# Substitutions at the interface of a minibinder and a Sema domain-containing protein

The target is a Sema domain-containing protein from Ridgeia piscesae.

Target sequence: MTLDETSSVIYVGARGHVYRLHADNITQYEKSPVLESAPGSVAICTPRREFVEEFHCRNHIRYIFEVSDVIEVCGTGAYKPRTFQLNKTDLSIIKSGGRTSGHVKCPYGPDHNSTAIFIETGNPSNASAIYSATFEDIPASEPVIYRPSVGDSPYLRSVKNDRYVFMSMSQLRL

Starting binder sequence: MKEIEKKLKKEIKEVKKLLKKLNASGTIDLHREGKDGAITIVARLSAKDKKSAEKLKKELRKIIEIIVKDEKS

Modelled complex:
Amino acid sequence: MTLDETSSVIYVGARGHVYRLHADNITQYEKSPVLESAPGSVAICTPRREFVEEFHCRNHIRYIFEVSDVIEVCGTGAYKPRTFQLNKTDLSIIKSGGRTSGHVKCPYGPDHNSTAIFIETGNPSNASAIYSATFEDIPASEPVIYRPSVGDSPYLRSVKNDRYVFMSMSQLRL
Amino acid sequence: MKEIEKKLKKEIKEVKKLLKKLNASGTIDLHREGKDGAITIVARLSAKDKKSAEKLKKELRKIIEIIVKDEKS
Repeated sequence: MTLDETSSVIYVGARGHVYRLHADNITQYEKSPVLESAPGSVAICTPRREFVEEFHCRNHIRYIFEVSDVIEVCGTGAYKPRTFQLNKTDLSIIKSGGRTSGHVKCPYGPDHNSTAIFIETGNPSNASAIYSATFEDIPASEPVIYRPSVGDSPYLRSVKNDRYVFMSMSQLRL
Repeated sequence: MKEIEKKLKKEIKEVKKLLKKLNASGTIDLHREGKDGAITIVARLSAKDKKSAEKLKKELRKIIEIIVKDEKS
């Protein structure tokens, strides 16, 4: 459960849904449609996971951010990470581009650590950006740090041979 | 597992102290689903000047390094 200091709205990710609650009256909430894993991912996940409960083969929501007019959500997607763009008005999935790959943005499974940091200022072109740090592989053996492209600046992604590359804010351009 | 969470909570406190001291604002939270669940750090941050941004970046780097810990070879 995350509380925005400038807002009375709380976003909660649970069981493949995003809920929006009002801090002053938590009995009044809004619910997204189910944020489904990619077609077939669950069926592939379950038989191939040794010592894995069915719990791991679900879409576990790992971050939720209001970004301009949309809400960006990322989940594990039954070991195929997936992002969703939700309409800020009613939490519906945006018809065009509302479902995209979550690779390098959030982890494959609920047992993998992750960090998502939305930096509103200090990015190139004065754009806001979500920095993610997680693992880019199913065994969680290859760390990755990622920022999408912002304006004319290309995306930032650590290379596989540089496991300790920490994205420095000094690499950001105004 | 518990040691990692202790380190993260300590570094999160440092970020929160910096947000109060610096020309900056935002939130940072640690989430964990149960005792066996993985750790998720979620933050939304704004710095109003470059000096504040640089100090926040140094603390955030520590958090990122803990989260994506190096696997010893």

All structures and effects described here are computed predictions for the binding interface, not measurements.

## The second strand and second helix

The first mutant has phenylalanine in place of both His31 and Ile64, and tyrosine in place of Ile39. Relative to the template (the best binder so far, here the starting design), it is predicted to lower affinity sharply. No reliable complex emerges. In the template, His31 touches target Met1, the Ile39 backbone bonds to target Arg62, Asn113 and Ser114, and helical Ile64 rests against target Ile117, Ala133 and Ile145. An aromatic ring may crowd this last patch, although the substitutions cannot be separated.

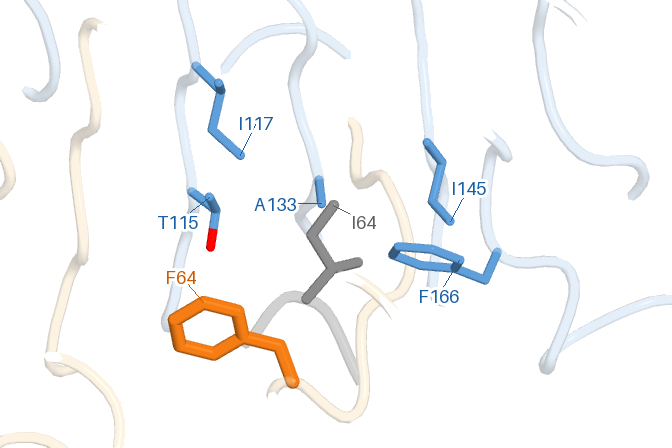
Phenylalanine in place of Ile64, overlaid on the template pose near target Ile117, Ala133 and Ile145, with the old side chain gray, the new one orange and the target blue. Dashes in these pictures mark polar contacts in a single prediction; the discussion ignores those that don't recur across predictions.

The mutant with alanine in place of Glu54 and valine in place of Lys57 is predicted to lose much of its affinity. Both positions lie in the second helix, where Glu54 has no lasting target contact and Lys57 only grazes target Met169, Ser170 and Leu172. Such faint contacts do not explain why the model finds no dependable pose.

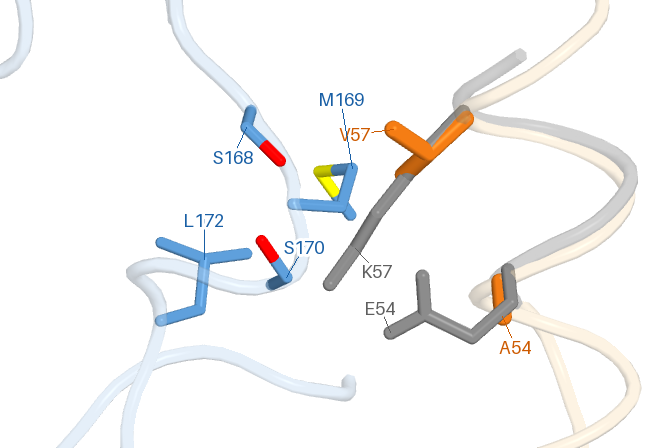
Alanine in place of Glu54 and valine in place of Lys57, overlaid on the template pose near target Met169, Ser170 and Leu172.

With valine in place of Arg61 and lysine in place of Glu71, predicted binding is up. In the second helix, Val61 brushes target Phe166, whereas arginine had no stable partner. Glu71 only skimmed target Ala140, while lysine also reaches lightly toward Asn113, Phe135 and Ser141. Binder His31 loses its contact with target Met1. A nonpolar residue may suit the vicinity of Phe166, but neither substitution can be credited alone. This mutant becomes the template.

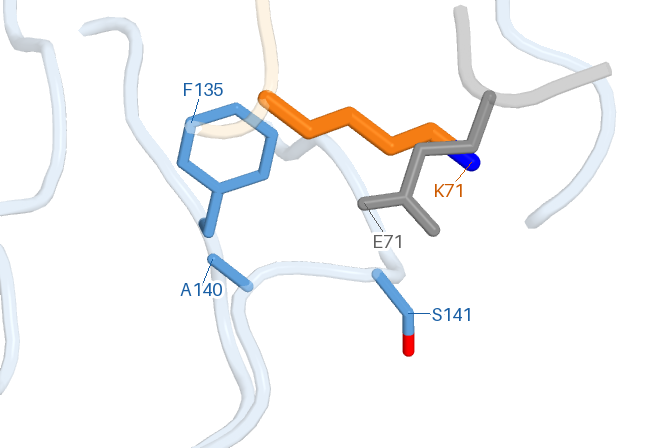
Lysine in place of Glu71 near target Phe135, Ala140 and Ser141, with the earlier binder overlaid on the new pose.

Given glutamine in place of Glu33 and tryptophan in place of Ala43, the binder is expected to bind far worse. Its placement becomes uncertain. Loop residue Glu33 forms a salt bridge with target Arg15 in the template, while Ala43, in the second strand, pairs with the backbone of target Ala116 and Phe118 and lies against Ile117. Tryptophan plausibly overfills a space suited to a methyl group.

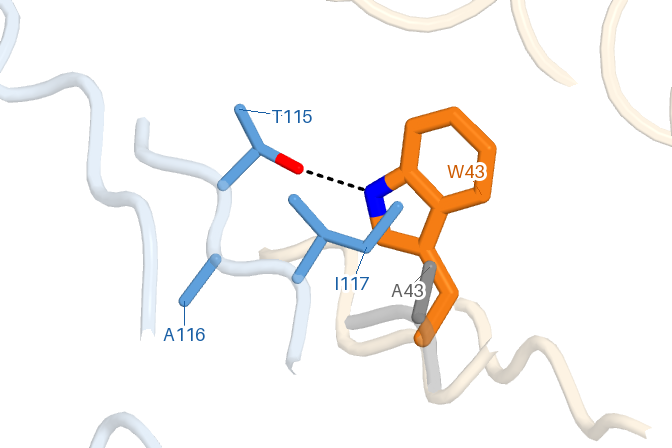
Tryptophan in place of Ala43, beside target Thr115, Ala116 and Ile117.

For glutamate in place of Ala47 with asparagine in place of Asp70, the prediction is, in short, much worse. Ala47, just past the second strand, and helical Asp70 use their backbones to bond to target Thr121 and Asn113, respectively. Other side chains could in principle retain these bonds, so the contacts leave the loss of a credible pose unexplained.

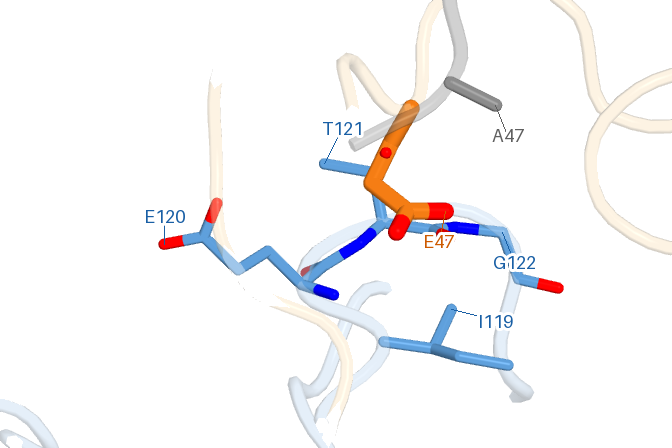
Glutamate in place of Ala47, overlaid on the template pose near target Glu120, Thr121 and Gly122.

## The loops flanking the second strand

If proline is put in place of Ala38 and lysine in place of Glu54, the template is predicted to remain much the better binder. Pro38, in the loop entering the strand, keeps alanine's contacts with target Asp111 and His112. Lys54 gives up a faint contact with target Leu174, and binder Leu45 gains one with Ile119. These small shifts hardly account for the decline, though proline may constrain the loop unfavorably.

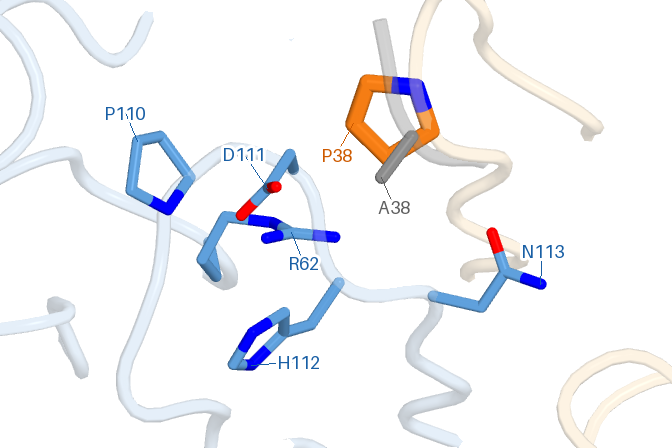
Proline in place of Ala38, beside target Pro110, Asp111 and His112.

Against the same baseline, proline in place of Ala38, lysine in place of Glu65 and asparagine in place of Lys71 are together computed to reduce affinity greatly. Pro38 adds a contact with target Pro110, Lys65 meets Phe166 as glutamate did, and Asn71 settles against Asn113 and Phe135. The contacts again show no clear defect, but the recurrence of proline casts suspicion on it.

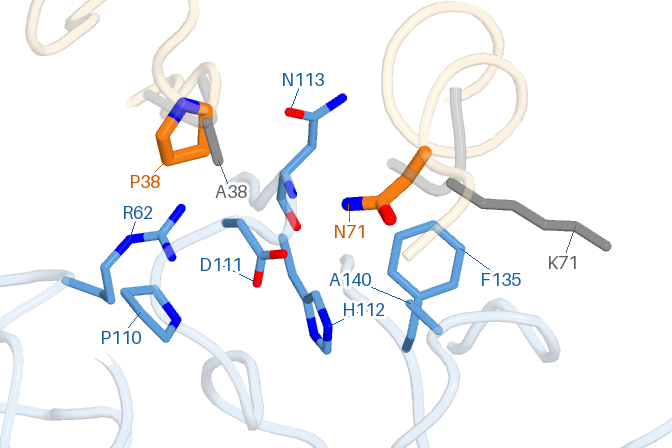
Proline in place of Ala38 and asparagine in place of Lys71, with target Pro110, His112, Asn113 and Phe135.

The mutant carrying proline in place of Leu45 and serine in place of Ala47 loses predicted affinity heavily. No convincing pose remains. Leu45 pairs with the backbone of target Phe118 and Glu120, just ahead of the bond from Ala47 to Thr121. Proline lacks the amide hydrogen used in strand pairing and probably disrupts this end of the sheet.

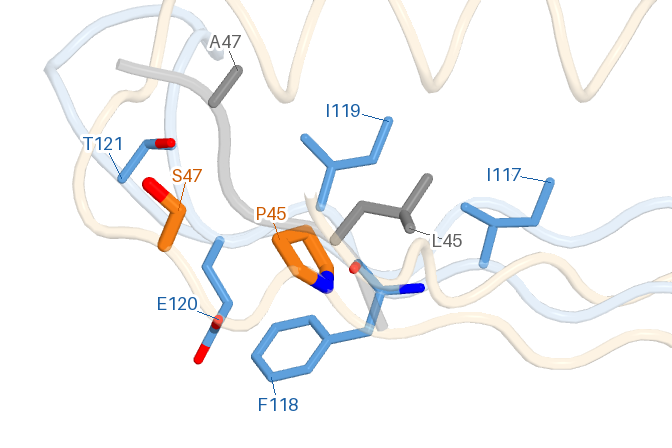
Proline in place of Leu45 and serine in place of Ala47, overlaid on the template pose along target Phe118 to Thr121.

With glutamine in place of Ala38 and threonine in place of Ala47, modelled binding is steeply down. The binder has no well-defined position. The two alanines flank the strand, one against target Asp111 and His112 and the other bonded to Thr121, and larger side chains may fit poorly at either turn.

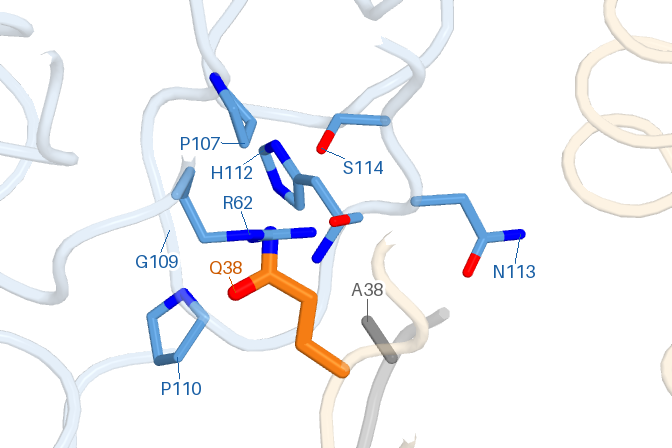
Glutamine in place of Ala38, overlaid on the template pose near target Pro110, His112 and Asn113.

If the binder receives methionine in place of Glu33, glycine in place of Ala38 and valine in place of Ile67, it is predicted to bind better. Met33 gives up the salt bridge to target Arg15. Gly38 exchanges packing on target Asp111 and His112 for a backbone hydrogen bond to Pro110, a bond the starting design also made. Val67 keeps isoleucine's contacts with target Asn113 and Ser114, while binder Val68 gains Thr134 and Phe135. A more flexible loop and a smaller helical side chain may allow a closer fit, although their shares are unresolved. All three substitutions pass into the template.

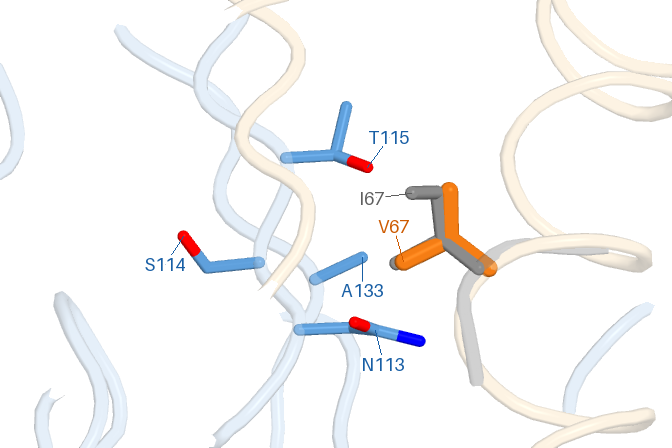
Valine in place of Ile67, beside target Asn113, Ser114, Thr115 and Ala133.

## The paired strand and the adjoining helix face

The computed verdict on serine in place of Thr40, lysine in place of Ser46 and glutamate in place of Leu60 is far worse. The complex cannot be modelled reliably. Strand residues Thr40 and Ser46 hydrogen-bond to target Arg62 and Glu120, respectively, and helical Leu60 covers target Ile117. Placing a charge against that nonpolar side chain is one likely cost.

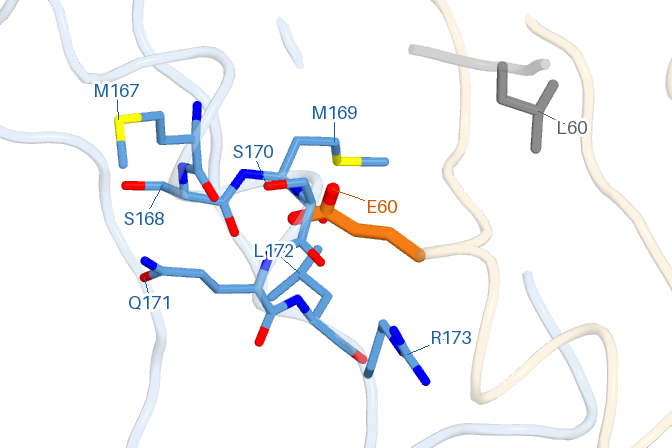
Glutamate in place of Leu60, overlaid on the template pose near target Met167 to Arg173.

With valine in place of Glu54 and leucine in place of Val67, the template is expected to stay ahead as a binder. Glu54 now forms a salt bridge with target Arg173, which valine cannot make. Leu67 keeps its bond to target Asn113 but shifts its packing from Ser114 to Thr115. Binder His31 and Leu45 gain contacts with target Met1 and Ile119, yet Val61 and Ile64 lose Met169, and Val68 loses Ala133, suggesting a less well seated helix.

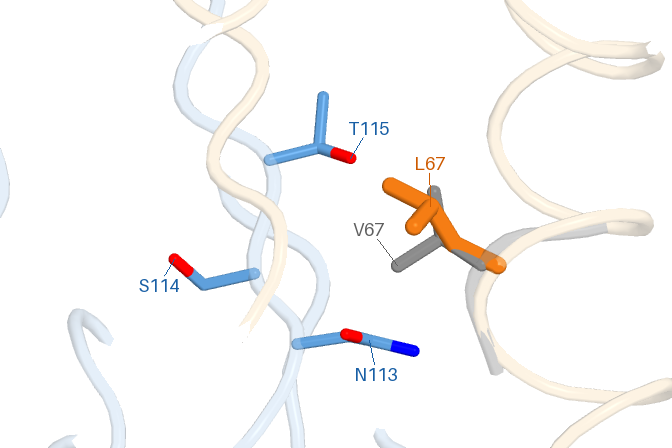
Leucine in place of Val67, beside target Asn113, Ser114 and Thr115.

Glutamine in place of Arg44, histidine in place of Leu45 and isoleucine in place of Val67 lower predicted affinity far below the template's. No trustworthy pose is found. Arg44 lies on target Phe118, bonds to the Glu66 backbone and forms a salt bridge with Glu120, which neutral glutamine cannot reproduce. Histidine may also disturb the strand pairing at position 45. Isoleucine is a less likely cause, since earlier templates accommodate it.

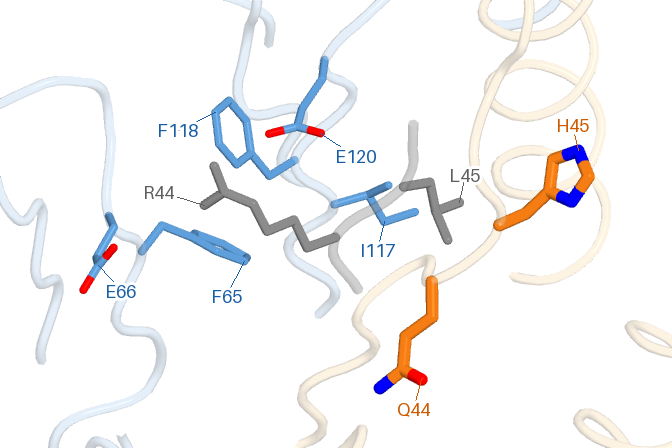
Glutamine in place of Arg44 and histidine in place of Leu45, overlaid on the template pose near target Glu66, Phe118 and Glu120.

The mutant with valine in place of Ile41 and isoleucine in place of Ser46 suffers a large predicted loss of affinity. Its binding mode is unresolved. Ile41 pairs with target Ser114 and Ala116 and leans on Thr115, which the shorter valine may cover less well. Isoleucine at position 46 has no hydroxyl to offer target Glu120.

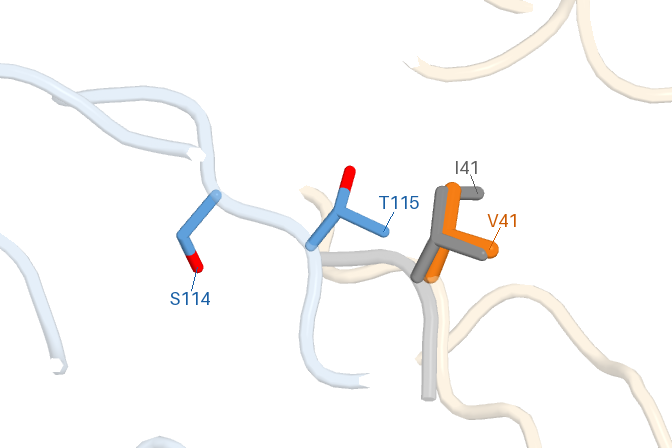
Valine in place of Ile41, overlaid on the template pose beside target Ser114 and Thr115.

For arginine in place of Leu45, lysine in place of Ser46 and histidine in place of Ala53, computed binding is sharply down. The model settles on no firm pose. Helical Ala53 only skirts target Thr121 and Gly122, whereas the other two positions bond to Glu120. Nearby positive charge is apparently not enough, perhaps because long side chains upset the local strand geometry.

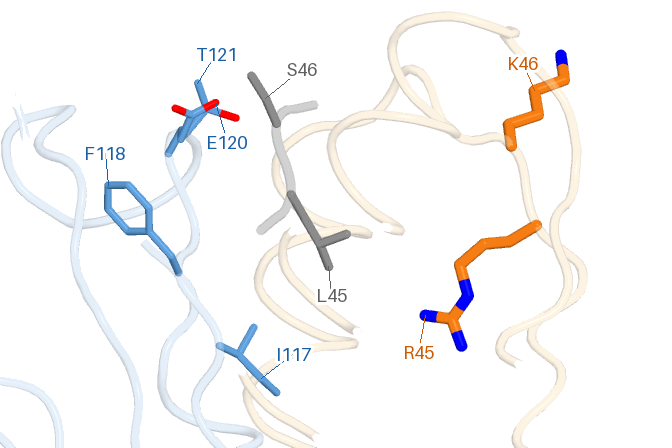
Arginine in place of Leu45 and lysine in place of Ser46, overlaid on the template pose near target Phe118, Glu120 and Thr121.

Given proline in place of Gly38, phenylalanine in place of Thr40 and isoleucine in place of Val67, the binder is predicted to bind much more weakly. A reliable complex is again absent. Proline may distort the loop that bonds to target Pro110, phenylalanine lacks threonine's hydroxyl for Arg62, and isoleucine restores bulk beside Asn113 and Ser114.

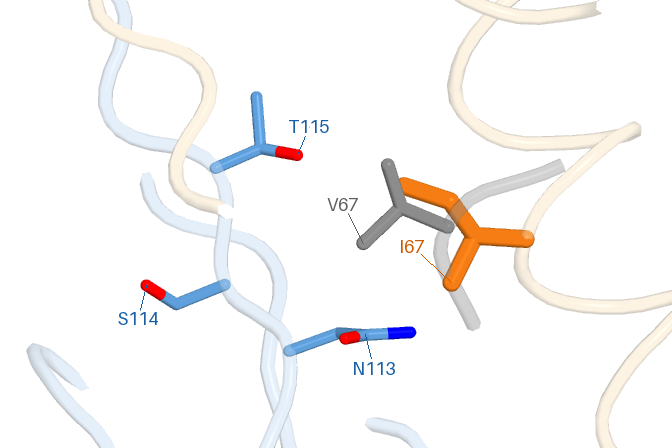
Isoleucine in place of Val67, overlaid on the template pose beside target Asn113, Ser114 and Thr115.

In a word, alanine in place of Lys57 with isoleucine in place of Glu65 is predicted to be worse. Lys57 packs against target Ile119 in this template, but alanine only grazes Met169 and Ser170. Ile65 loses glutamate's contact with target Phe166. Binder Ala53 gains target Leu174, while Val68 loses Phe135. The long charged side chains probably contribute nonpolar packing through their methylene groups.

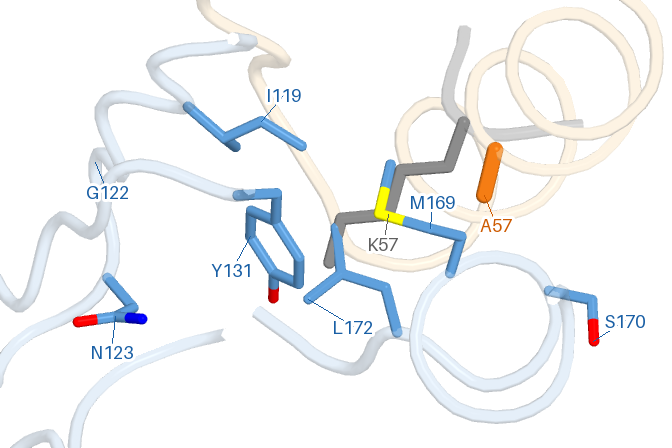
Alanine in place of Lys57, with target Ile119, Met169 and Ser170.

## The interface as a whole

The best design has methionine in place of Glu33, glycine in place of Ala38, valine in place of both Arg61 and Ile67, and lysine in place of Glu71. Its interface is modelled with confidence, and it is predicted to bind far better than the starting design.

Final binder sequence: MKEIEKKLKKEIKEVKKLLKKLNASGTIDLHRMGKDGGITIVARLSAKDKKSAEKLKKELVKIIEIVVKDKKS

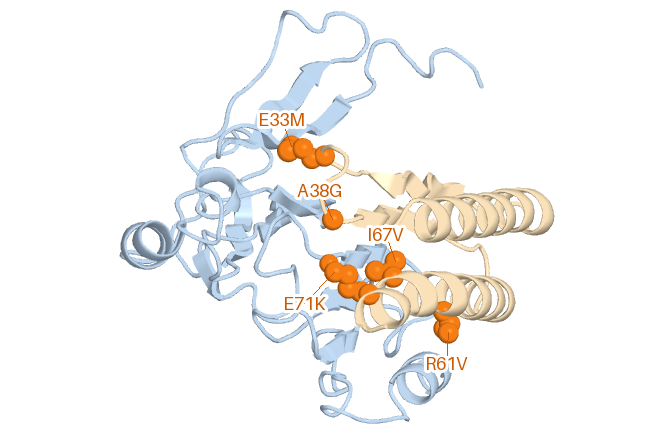
The final complex, with the target pale blue, the binder pale orange and the side chains that differ from the start as orange spheres.

The predictions favor a binder whose residues 38 to 47 run along target Pro110 to Thr121, pairing backbone to backbone through the central strand. Small residues appear to suit binder positions 38, 43 and 47, and aliphatic ones 41, 42 and 45. Hydroxyls at 40 and 46 serve target Arg62 and Glu120, and arginine at 44 supplies a salt bridge to Glu120.

On the helix, the models favor aliphatic residues at 60, 61, 64 and 68, covering target Ile117, Ala133, Phe135, Ile145, Phe166 and Met169, with compact valine at 67. Long charged side chains line the rim: binder Glu54, Lys57, Glu65 and Lys71 meet target Arg173, Ile119, Phe166 and Phe135, respectively.

The predictions disfavor proline in or just before the paired strand, bulky replacements for its small residues, loss of its polar contacts, and charge or aromatic bulk against target Ile117. Because every mutant combines substitutions, these preferences for individual positions remain inferences.